# Antibody Fv variants against a Burkholderiales excisionase

Target, an excisionase from Burkholderiales (possibly one domain of it): MTNDQQYRWVKLSRHCEMTGDTPDAVHARRRKQQWTDGVQCKLGKDGNLYVNPEEWNKWVEGNQPETSHVRVA

Starting Fv: VH: QVQLVQSGAEVKKPGASVKVSCKASGYTFTNSALHWVRQAPGQGLEWMGRINPRYGFTKYAPRLQDRVTMTRDTSTSTVYMELSSLRSEDTAVYYCARLVSWYPDYWGQGTTVTVSS VL: DVVMTQSPLSLPVTLGQPASISCKSSSSLLYGDDPNFLNWFQQRPGQSPRRLIYEASNRASGVPDRFSGSGSGTDFTLKISRVEAEDVGVYYCMQTVSSPDTFGQGTRLEIK

Structure prediction before any mutation:
Amino acid sequence: MTNDQQYRWVKLSRHCEMTGDTPDAVHARRRKQQWTDGVQCKLGKDGNLYVNPEEWNKWVEGNQPETSHVRVA
Amino acid sequence: QVQLVQSGAEVKKPGASVKVSCKASGYTFTNSALHWVRQAPGQGLEWMGRINPRYGFTKYAPRLQDRVTMTRDTSTSTVYMELSSLRSEDTAVYYCARLVSWYPDYWGQGTTVTVSS
Amino acid sequence: DVVMTQSPLSLPVTLGQPASISCKSSSSLLYGDDPNFLNWFQQRPGQSPRRLIYEASNRASGVPDRFSGSGSGTDFTLKISRVEAEDVGVYYCMQTVSSPDTFGQGTRLEIK
Repeated sequence: MTNDQQYRWVKLSRHCEMTGDTPDAVHARRRKQQWTDGVQCKLGKDGNLYVNPEEWNKWVEGNQPETSHVRVA
Repeated sequence: QVQLVQSGAEVKKPGASVKVSCKASGYTFTNSALHWVRQAPGQGLEWMGRINPRYGFTKYAPRLQDRVTMTRDTSTSTVYMELSSLRSEDTAVYYCARLVSWYPDYWGQGTTVTVSS
Repeated sequence: DVVMTQSPLSLPVTLGQPASISCKSSSSLLYGDDPNFLNWFQQRPGQSPRRLIYEASNRASGVPDRFSGSGSGTDFTLKISRVEAEDVGVYYCMQTVSSPDTFGQGTRLEIK
């Protein structure tokens, strides 16, 4: 593991390119209060939305109920 | 040092299926989504879908959703794209690509799939 | 689906002169203060595509500064300040704000 440090917050664009998530899906989760600003995402001083990779992983893994698969919007 | 190496050219009859592989090396396979993009002769680029290699999530272009399946094998750092019920319009070069903004993008060398009677 | 429309589809240019390619989306690529999730790709004859611009205006690594991107919302432009022989190829815009990701139909740049 050279420069693959775990970042606490990554720009929305980087999150999407790493995971296959989309800006529309992230903002839909925020509107539906499924994600809480300060937890899974936050607005930075530079105007960019940031996503917490650890909280993304927890949310993804916690959203696998017994009868369904995790979804990416 | 990043490489995406695709399987070789295929010739298929209408109604058959094709499965193209894309082996990744030189980076941590589970940290980047991989995309499949195809290009018919003389035509533009068409996005087919993407796969999250860590969890296996996929998103497909709706036009292909009923015929395309993308999978991965983390033990071999390989993604696969399978297209079924082939038609002549599926004749194309098929690319896998890693499209991240903080590094140069990398594309496989392309796999030519020819569908002819 | 977000439809990406490029113009012109064919662009003959004299060496050393500027070139400009338009890309319009059927819906806004902007949400609040997010960057525009708009990319520009170049495909030289016989080669795989390569990205030139991400987030509408940022040059990808190793891309010459004669390439620039601009625009916001629905209207985007790729400019080449001085066209060189190596710039021959097809240029595509691509949005990644909403699935499915979609390309424009391409602009073929040729030296006249």

Numbering is sequential along each chain. Binder residues are marked VH or VL, and unmarked residues belong to the target.

In the starting model, CDR-H1 and CDR-H3 met the helix bearing Arg14, Glu17 and Met18. CDR-H2 reached Thr19, Gly20 and a helical patch formed by Asn57, Val60 and Glu61. VL covered Leu12, Ser13, Pro23, Asp24 and His27, along with the strand at Gly47. All structures, and whether each edit helped or hurt binding, were computed and never checked by experiment.

Each step edited the best design so far and was compared with it.

## CDR-L1, CDR-L3 and the VH rim

Step 1 made the edit VL Pro35Glu, at a proline that only grazed Asn48. The modelled interface improved, and the edit was carried forward. The glutamate lay against Lys11 and hydrogen-bonded to the backbone and side chain of Ser13. VL Tyr31 also gained a hydrogen bond to Asp24, and the VL Asp33 backbone bonded to Gly47 and Asn48. Replacing proline probably both supplied an acceptor and let the loop settle against the target.

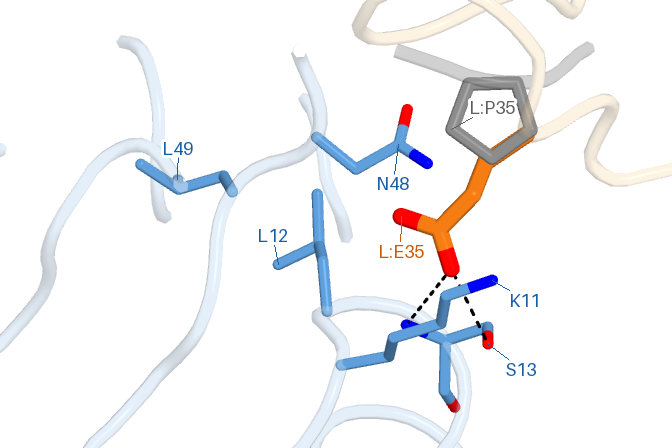
VL Pro35Glu near Lys11, Ser13 and Asn48, with the old side chain gray, the new one orange and target residues blue. The close-ups each come from a single predicted structure, whose polar contacts are dashed; a bond that most other predictions lack is treated as absent in the text.

Step 2 combined VH Phe57Leu + VL Thr96Arg. The phenylalanine had rested on Val60, while the threonine scarcely reached Thr22 and Pro23. The pair gave a better predicted binder and became the best design so far. Leucine kept the Val60 contact, and arginine formed a salt bridge with Glu17. That charge pairing is a plausible cause, although neither edit was tested alone.

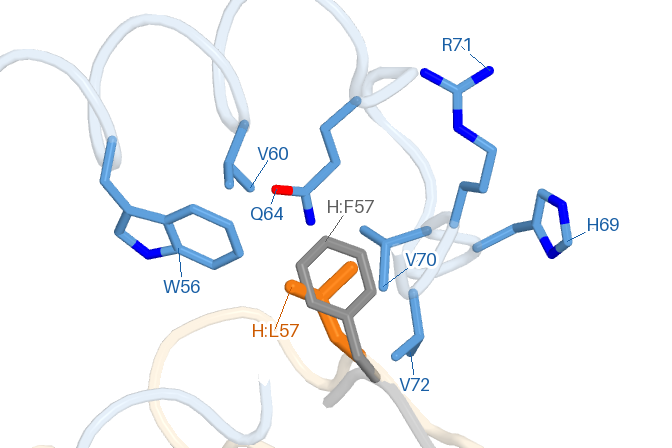
VH Phe57Leu near Trp56, Val60 and Gln64.

Step 3 introduced VH Asn31Arg + VL Asp33Gln + VL Ser98Ala. The asparagine had brushed Met18, the aspartate's backbone had held Gly47 and Asn48, and the serine had hydrogen-bonded to Asp24. Predicted binding was about the same, and the edits were dropped. Glutamine preserved the backbone bonds, alanine touched Asp24 without bonding, and arginine approached the like-charged Arg14. These effects were perhaps small or offsetting.

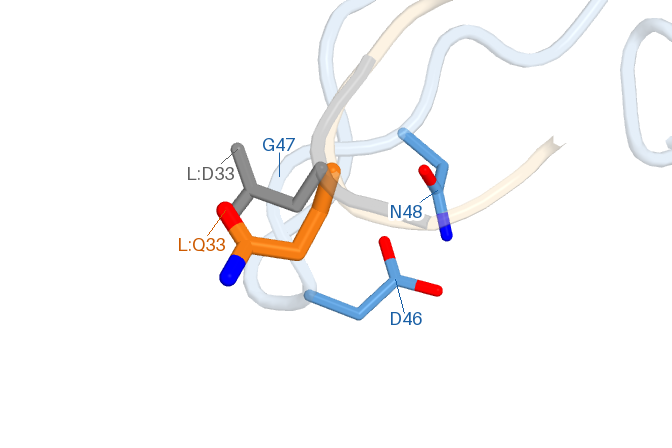
VL Asp33Gln beside Asp46, Gly47 and Asn48.

In step 4, VH Thr58Tyr replaced a residue with no lasting target contact. The modelled interface was essentially unchanged, so threonine stayed. Tyrosine only skimmed Val70, Arg71 and Val72, probably too lightly to matter.

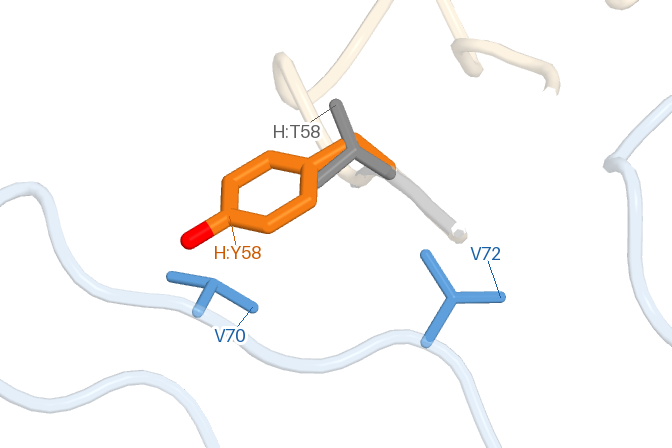
VH Thr58Tyr near Val70 and Val72.

## The surface from Arg14 to Asp24

Step 5 combined VH Thr28Asp + VH Lys59Arg + VH Ser101Glu. The threonine had grazed Thr2, the lysine had no stable partner, and the serine had bonded to Glu17 through both backbone and side chain. The variant was a poorer predicted binder and was discarded. Aspartate found no partner, arginine sat near Arg29, and glutamate lay against Glu17, which lost its packing with VH Val100 and VH Trp102. Repulsion within either like-charged pair may have contributed.

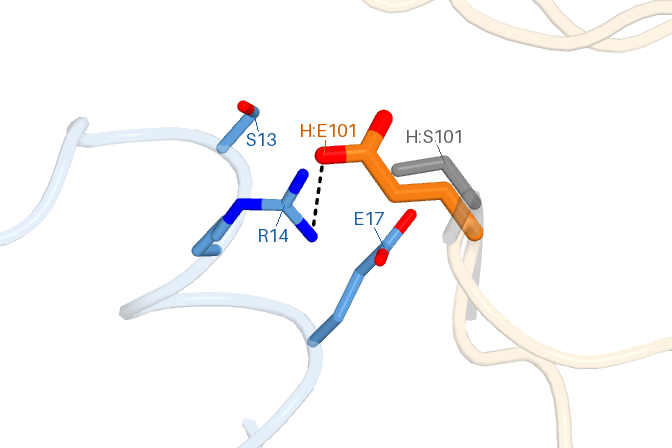
VH Ser101Glu beside Ser13, Arg14 and Glu17.

Step 6 tested VL Val97Leu, where valine had rested on Pro23 and shared a backbone hydrogen bond with Asp24. This variant was expected to be a far weaker binder and was not kept. It could not be placed reliably on the target, so no contacts were available to explain the loss.

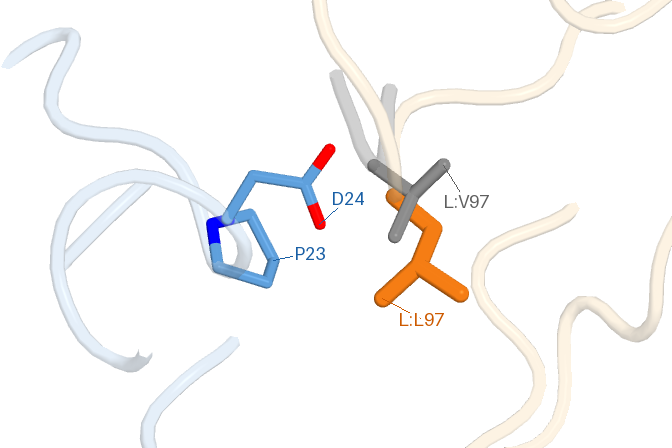
VL Val97Leu beside Pro23 and Asp24.

In step 7, VH Arg50Tyr replaced an arginine that lay against Gly20 and hydrogen-bonded to its backbone. The modelled interface deteriorated, and arginine was retained. Tyrosine reproduced both contacts, and VL Arg96 gained bonds to the target backbone. However, VH Asn52 lost its packing against Thr19, VH Tyr55 its bond to Asn57, and VL Asp34 its backbone bond to Asn48. The ring may have shifted the wider fit.

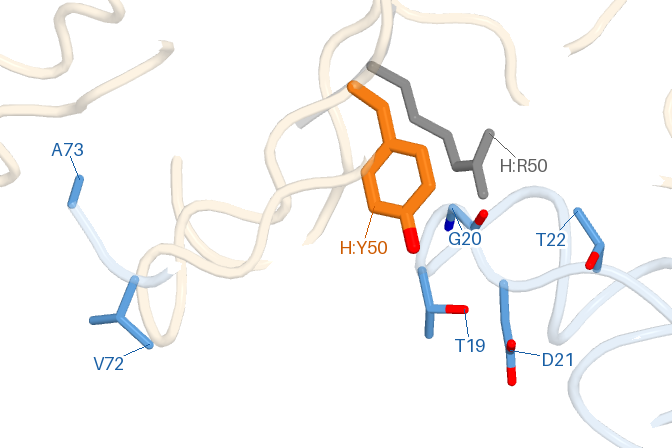
VH Arg50Tyr near Thr19, Gly20 and Asp21.

Step 8 made the edit VH Trp102Glu, removing an indole that covered Arg14, Glu17 and Met18. The result was a much poorer predicted binder, and it was set aside. Glutamate made only glancing contact with Arg14, and VH Val100 no longer touched Glu17. An acid close to Glu17 probably compounded the lost packing.

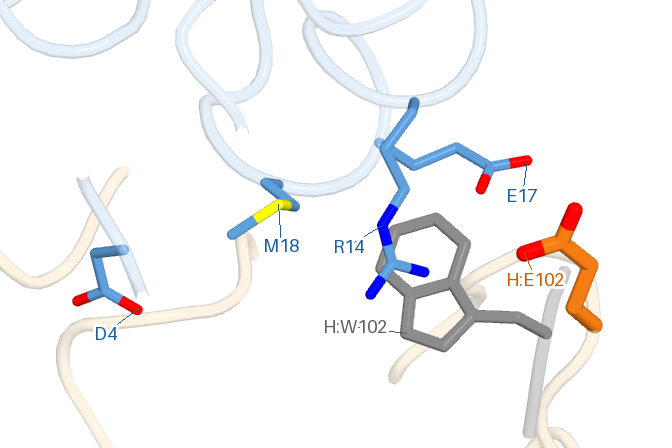
VH Trp102Glu near Arg14, Glu17 and Met18.

## The Glu61 helix and the VL loops

Step 9 paired VH Tyr55His + VL Val97Ile. The tyrosine had lain across Asn57, Val60 and Glu61, hydrogen-bonding to both polar residues, while the valine had met Pro23 and Asp24. The pair was expected to be a weaker binder and was dropped. Histidine kept the packing but lost the Glu61 bond. Isoleucine matched valine's contacts, although VL Tyr31 parted from Asp24. Either loss could have mattered.

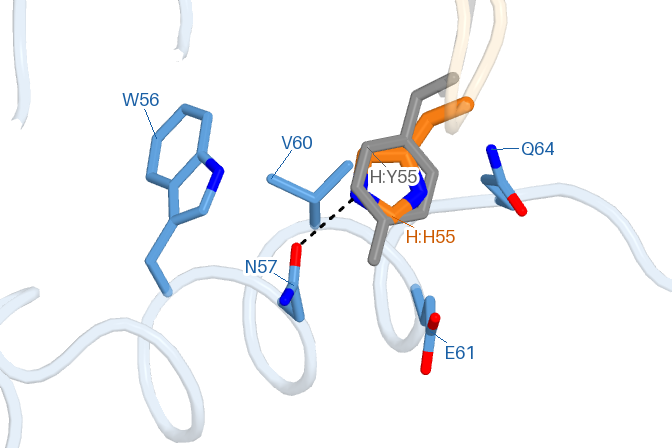
VH Tyr55His beside Asn57, Val60 and Glu61.

Step 10 replaced the same residues, facing Glu61 and Asp24 respectively, with VH Tyr55Lys + VL Val97Lys. The modelled interface deteriorated, leaving the best design so far in place. The lysines formed salt bridges with Glu61 and Asp24, but the hydrogen bonds from VH Tyr55 to Asn57 and Gln64 disappeared, as did the contact between VL Tyr31 and Asp24. The new charge pairs apparently did not repay what was lost.

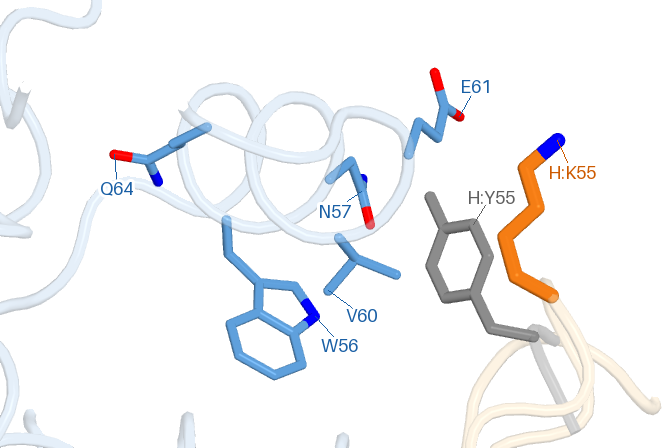
VH Tyr55Lys beside Asn57, Glu61 and Gln64.

Step 11 tested VL Asp33Lys, at a residue that touched Gly47 and used its backbone to bond with Gly47 and Asn48. The variant was expected to be a stronger binder and became the best design so far. Lysine made the same contacts, and VL Val97 slipped off Pro23, so contacts alone did not explain the gain. A positive charge may suit the neighbourhood of Asp46, although no salt bridge appeared.

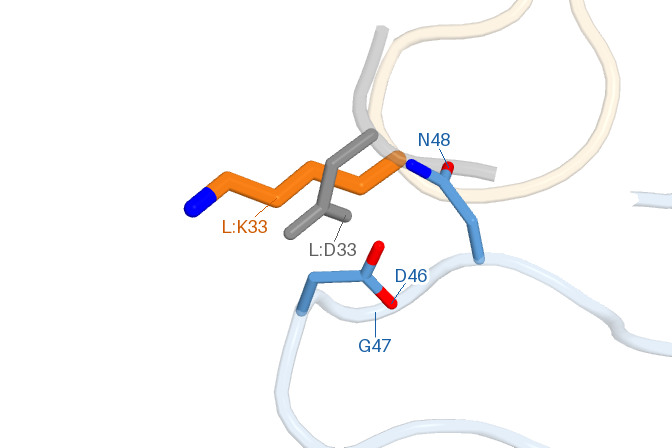
VL Asp33Lys beside Asp46, Gly47 and Asn48.

## The helix from Leu12 to Thr19

Step 12 combined VH Ala33Asn + VH Asn52Leu + VL Glu35Trp. The alanine had made backbone bonds with Glu17 and Met18, the asparagine had bonded to the Thr19 backbone, and the glutamate had engaged Lys11 and Ser13. This was a far poorer predicted binder and was discarded. No dependable model of the complex emerged. Added bulk and the removal of polar partners are possible causes, but no single edit could be blamed.

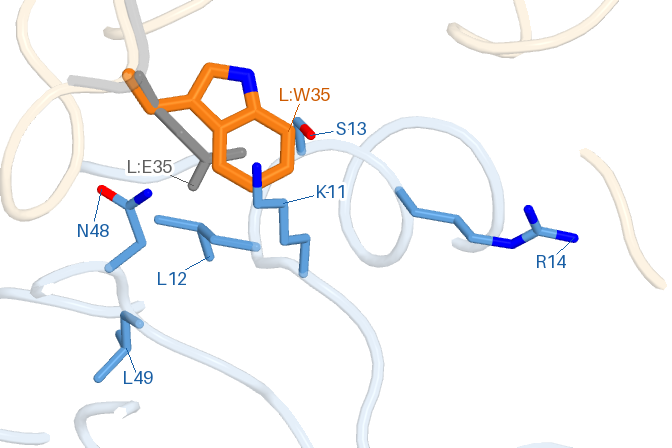
VL Glu35Trp near Lys11, Ser13 and Asn48, with the variant laid onto the earlier design's pose.

Step 13 introduced VH Ala33Tyr + VH Trp102Asp, at two residues that had both contacted Glu17 and Met18. The modelled interface deteriorated sharply, and neither edit was kept. Tyrosine spread across Glu17 to Gly20 but lacked alanine's backbone bonds. Aspartate traded the indole's packing for a salt bridge with Arg14, and VH Ser101 lost its side-chain bond to Glu17. Crowding of the helix, an acid near Glu17, or both may have been responsible.

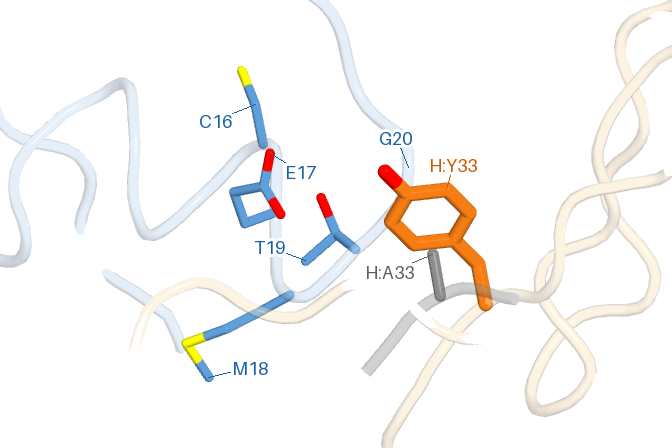
VH Ala33Tyr beside Glu17, Met18, Thr19 and Gly20.

In step 14, VH Trp102Gln replaced the indole over Arg14, Glu17 and Met18 with a neutral amide. Predicted binding stayed about level, and tryptophan remained. Glutamine hardly reached Arg14, and Glu17 lost its backbone bond with VH Ala33 and its salt bridge with VL Arg96. The contacts did not explain this tolerance, but the contrast with the similarly sized glutamate suggested that charge had mattered more than lost packing in step 8.

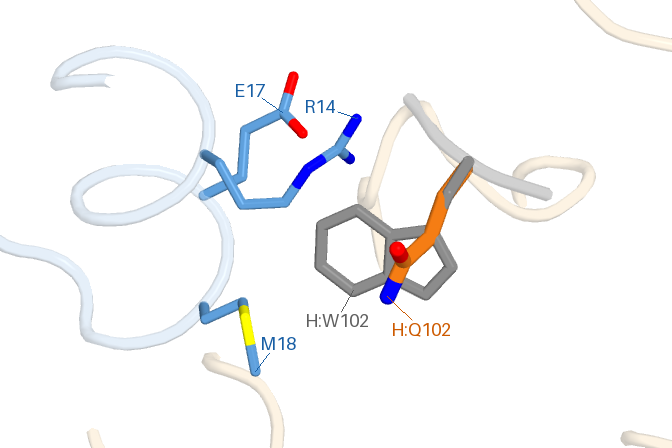
VH Trp102Gln near Arg14, Glu17 and Met18.

Step 15 made the edit VL Phe37Tyr, on a ring seated against Leu12, Ser13 and Pro23. The modelled interface neither improved nor deteriorated appreciably, so phenylalanine stayed. Tyrosine kept the packing and added a hydrogen bond to the Ser13 backbone, which perhaps only repaid the cost of taking its hydroxyl out of water.

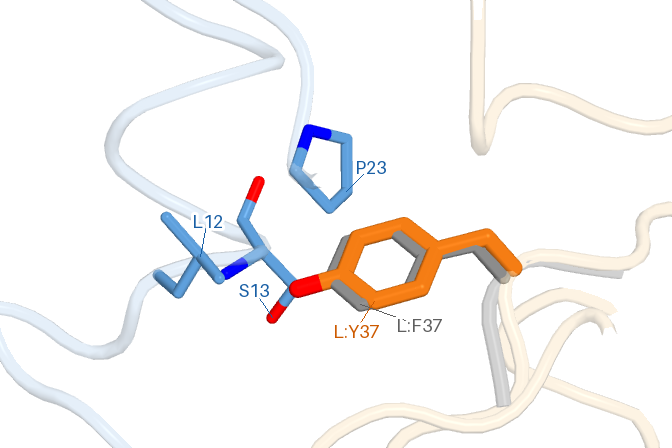
VL Phe37Tyr beside Leu12, Ser13 and Pro23.

## The Val60 and Pro23 patches

Step 16 tested VH Tyr55Val, at the ring that spanned Asn57, Val60 and Glu61. The variant was a poorer predicted binder and was not carried forward. Valine still touched Val60 and Glu61 but bonded to neither Asn57 nor Glu61. As in steps 9 and 10, this patch seemed to prefer tyrosine's combination of reach and hydrogen bonding.

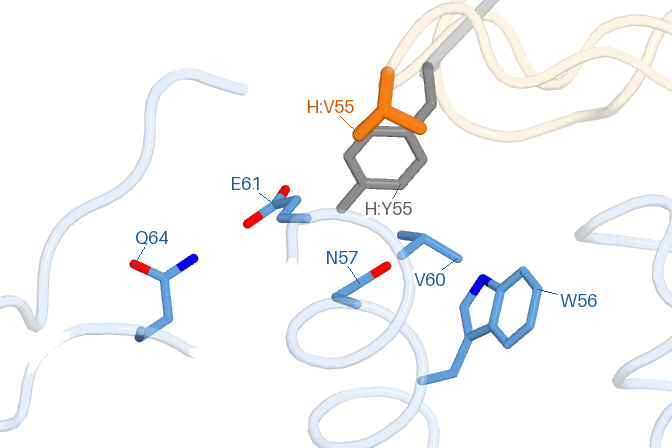
VH Tyr55Val beside Asn57, Val60 and Glu61.

Step 17 combined VH Asn31Gln + VL Val97Trp + VL Asp101His. The asparagine had brushed Met18, the valine had retained only its backbone bond with Asp24, and the aspartate had no regular partner. The modelled interface improved, and all three edits were kept. Tryptophan preserved the bond and covered Pro23 and Asp24, while glutamine grazed Met18 and histidine grazed Thr22. VL Tyr31 gained a hydrogen bond to Arg30, and VL Arg51 lost a salt bridge with Glu17. The indole's broad face may have helped, but its contribution was not isolated.

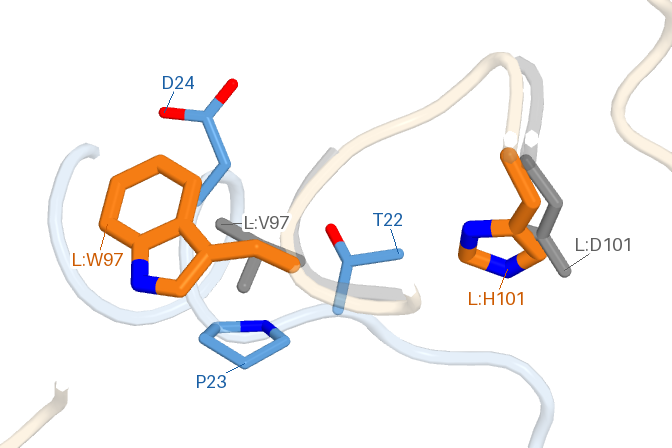
VL Val97Trp + VL Asp101His near Thr22, Pro23 and Asp24.

Step 18 introduced VH Tyr55Asn + VH Trp102Ser + VL Tyr31Ile. The VH residues had covered the Val60 and Met18 patches, while the VL tyrosine had touched Leu12, Pro23 and Leu49 and bonded to His27 and Arg30. The variant was expected to be a much weaker binder and was dropped. Asparagine scarcely reached Val60, serine had no lasting contact, and isoleucine lost Leu49 and both hydrogen bonds. Removing three aromatic side chains together probably stripped away too much of the interface.

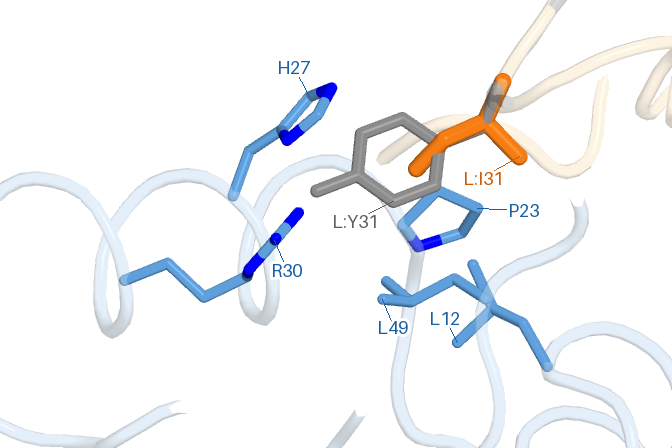
VL Tyr31Ile among Leu12, Pro23, His27, Arg30 and Leu49.

## The whole interface

The best design overall came from step 17: VH: QVQLVQSGAEVKKPGASVKVSCKASGYTFTQSALHWVRQAPGQGLEWMGRINPRYGLTKYAPRLQDRVTMTRDTSTSTVYMELSSLRSEDTAVYYCARLVSWYPDYWGQGTTVTVSS VL: DVVMTQSPLSLPVTLGQPASISCKSSSSLLYGKDENFLNWFQQRPGQSPRRLIYEASNRASGVPDRFSGSGSGTDFTLKISRVEAEDVGVYYCMQRWSSPHTFGQGTRLEIK

It carried VH Asn31Gln + VH Phe57Leu + VL Asp33Lys + VL Pro35Glu + VL Thr96Arg + VL Val97Trp + VL Asp101His. It was a far better predicted binder than the start, and its interface was modelled with confidence.

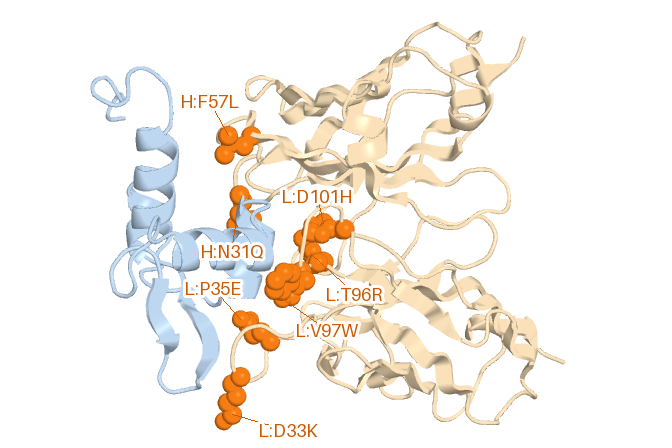
The final complex, with the target pale blue, the binder pale orange and side chains that differ from the start as orange spheres.

In VH, the predictions favored a small residue at position 33, whose backbone can meet Glu17 and Met18, and the hydrogen-bonding VH Arg50, VH Asn52 and VH Ser101 facing Gly20, Thr19 and Glu17. Tyrosine suited VH 55, where it linked Asn57 and Glu61, while VH 102 accepted tryptophan or glutamine.

In VL, they favored aromatic rings at positions 31 and 37 over Leu12 and Pro23, lysine at 33 near Asp46, and glutamate at 35 to engage Ser13. Arginine at VL 96 and tryptophan at VL 97 were supported only in combination with other edits.

The predictions disfavored acids near Glu17, tyrosine at VH 50, loss of the hydrogen bonds at VH 55, and combinations that enlarged VH 33. They also strongly disfavored leucine at VL 97, even though the larger tryptophan fitted, so size alone was a poor guide there.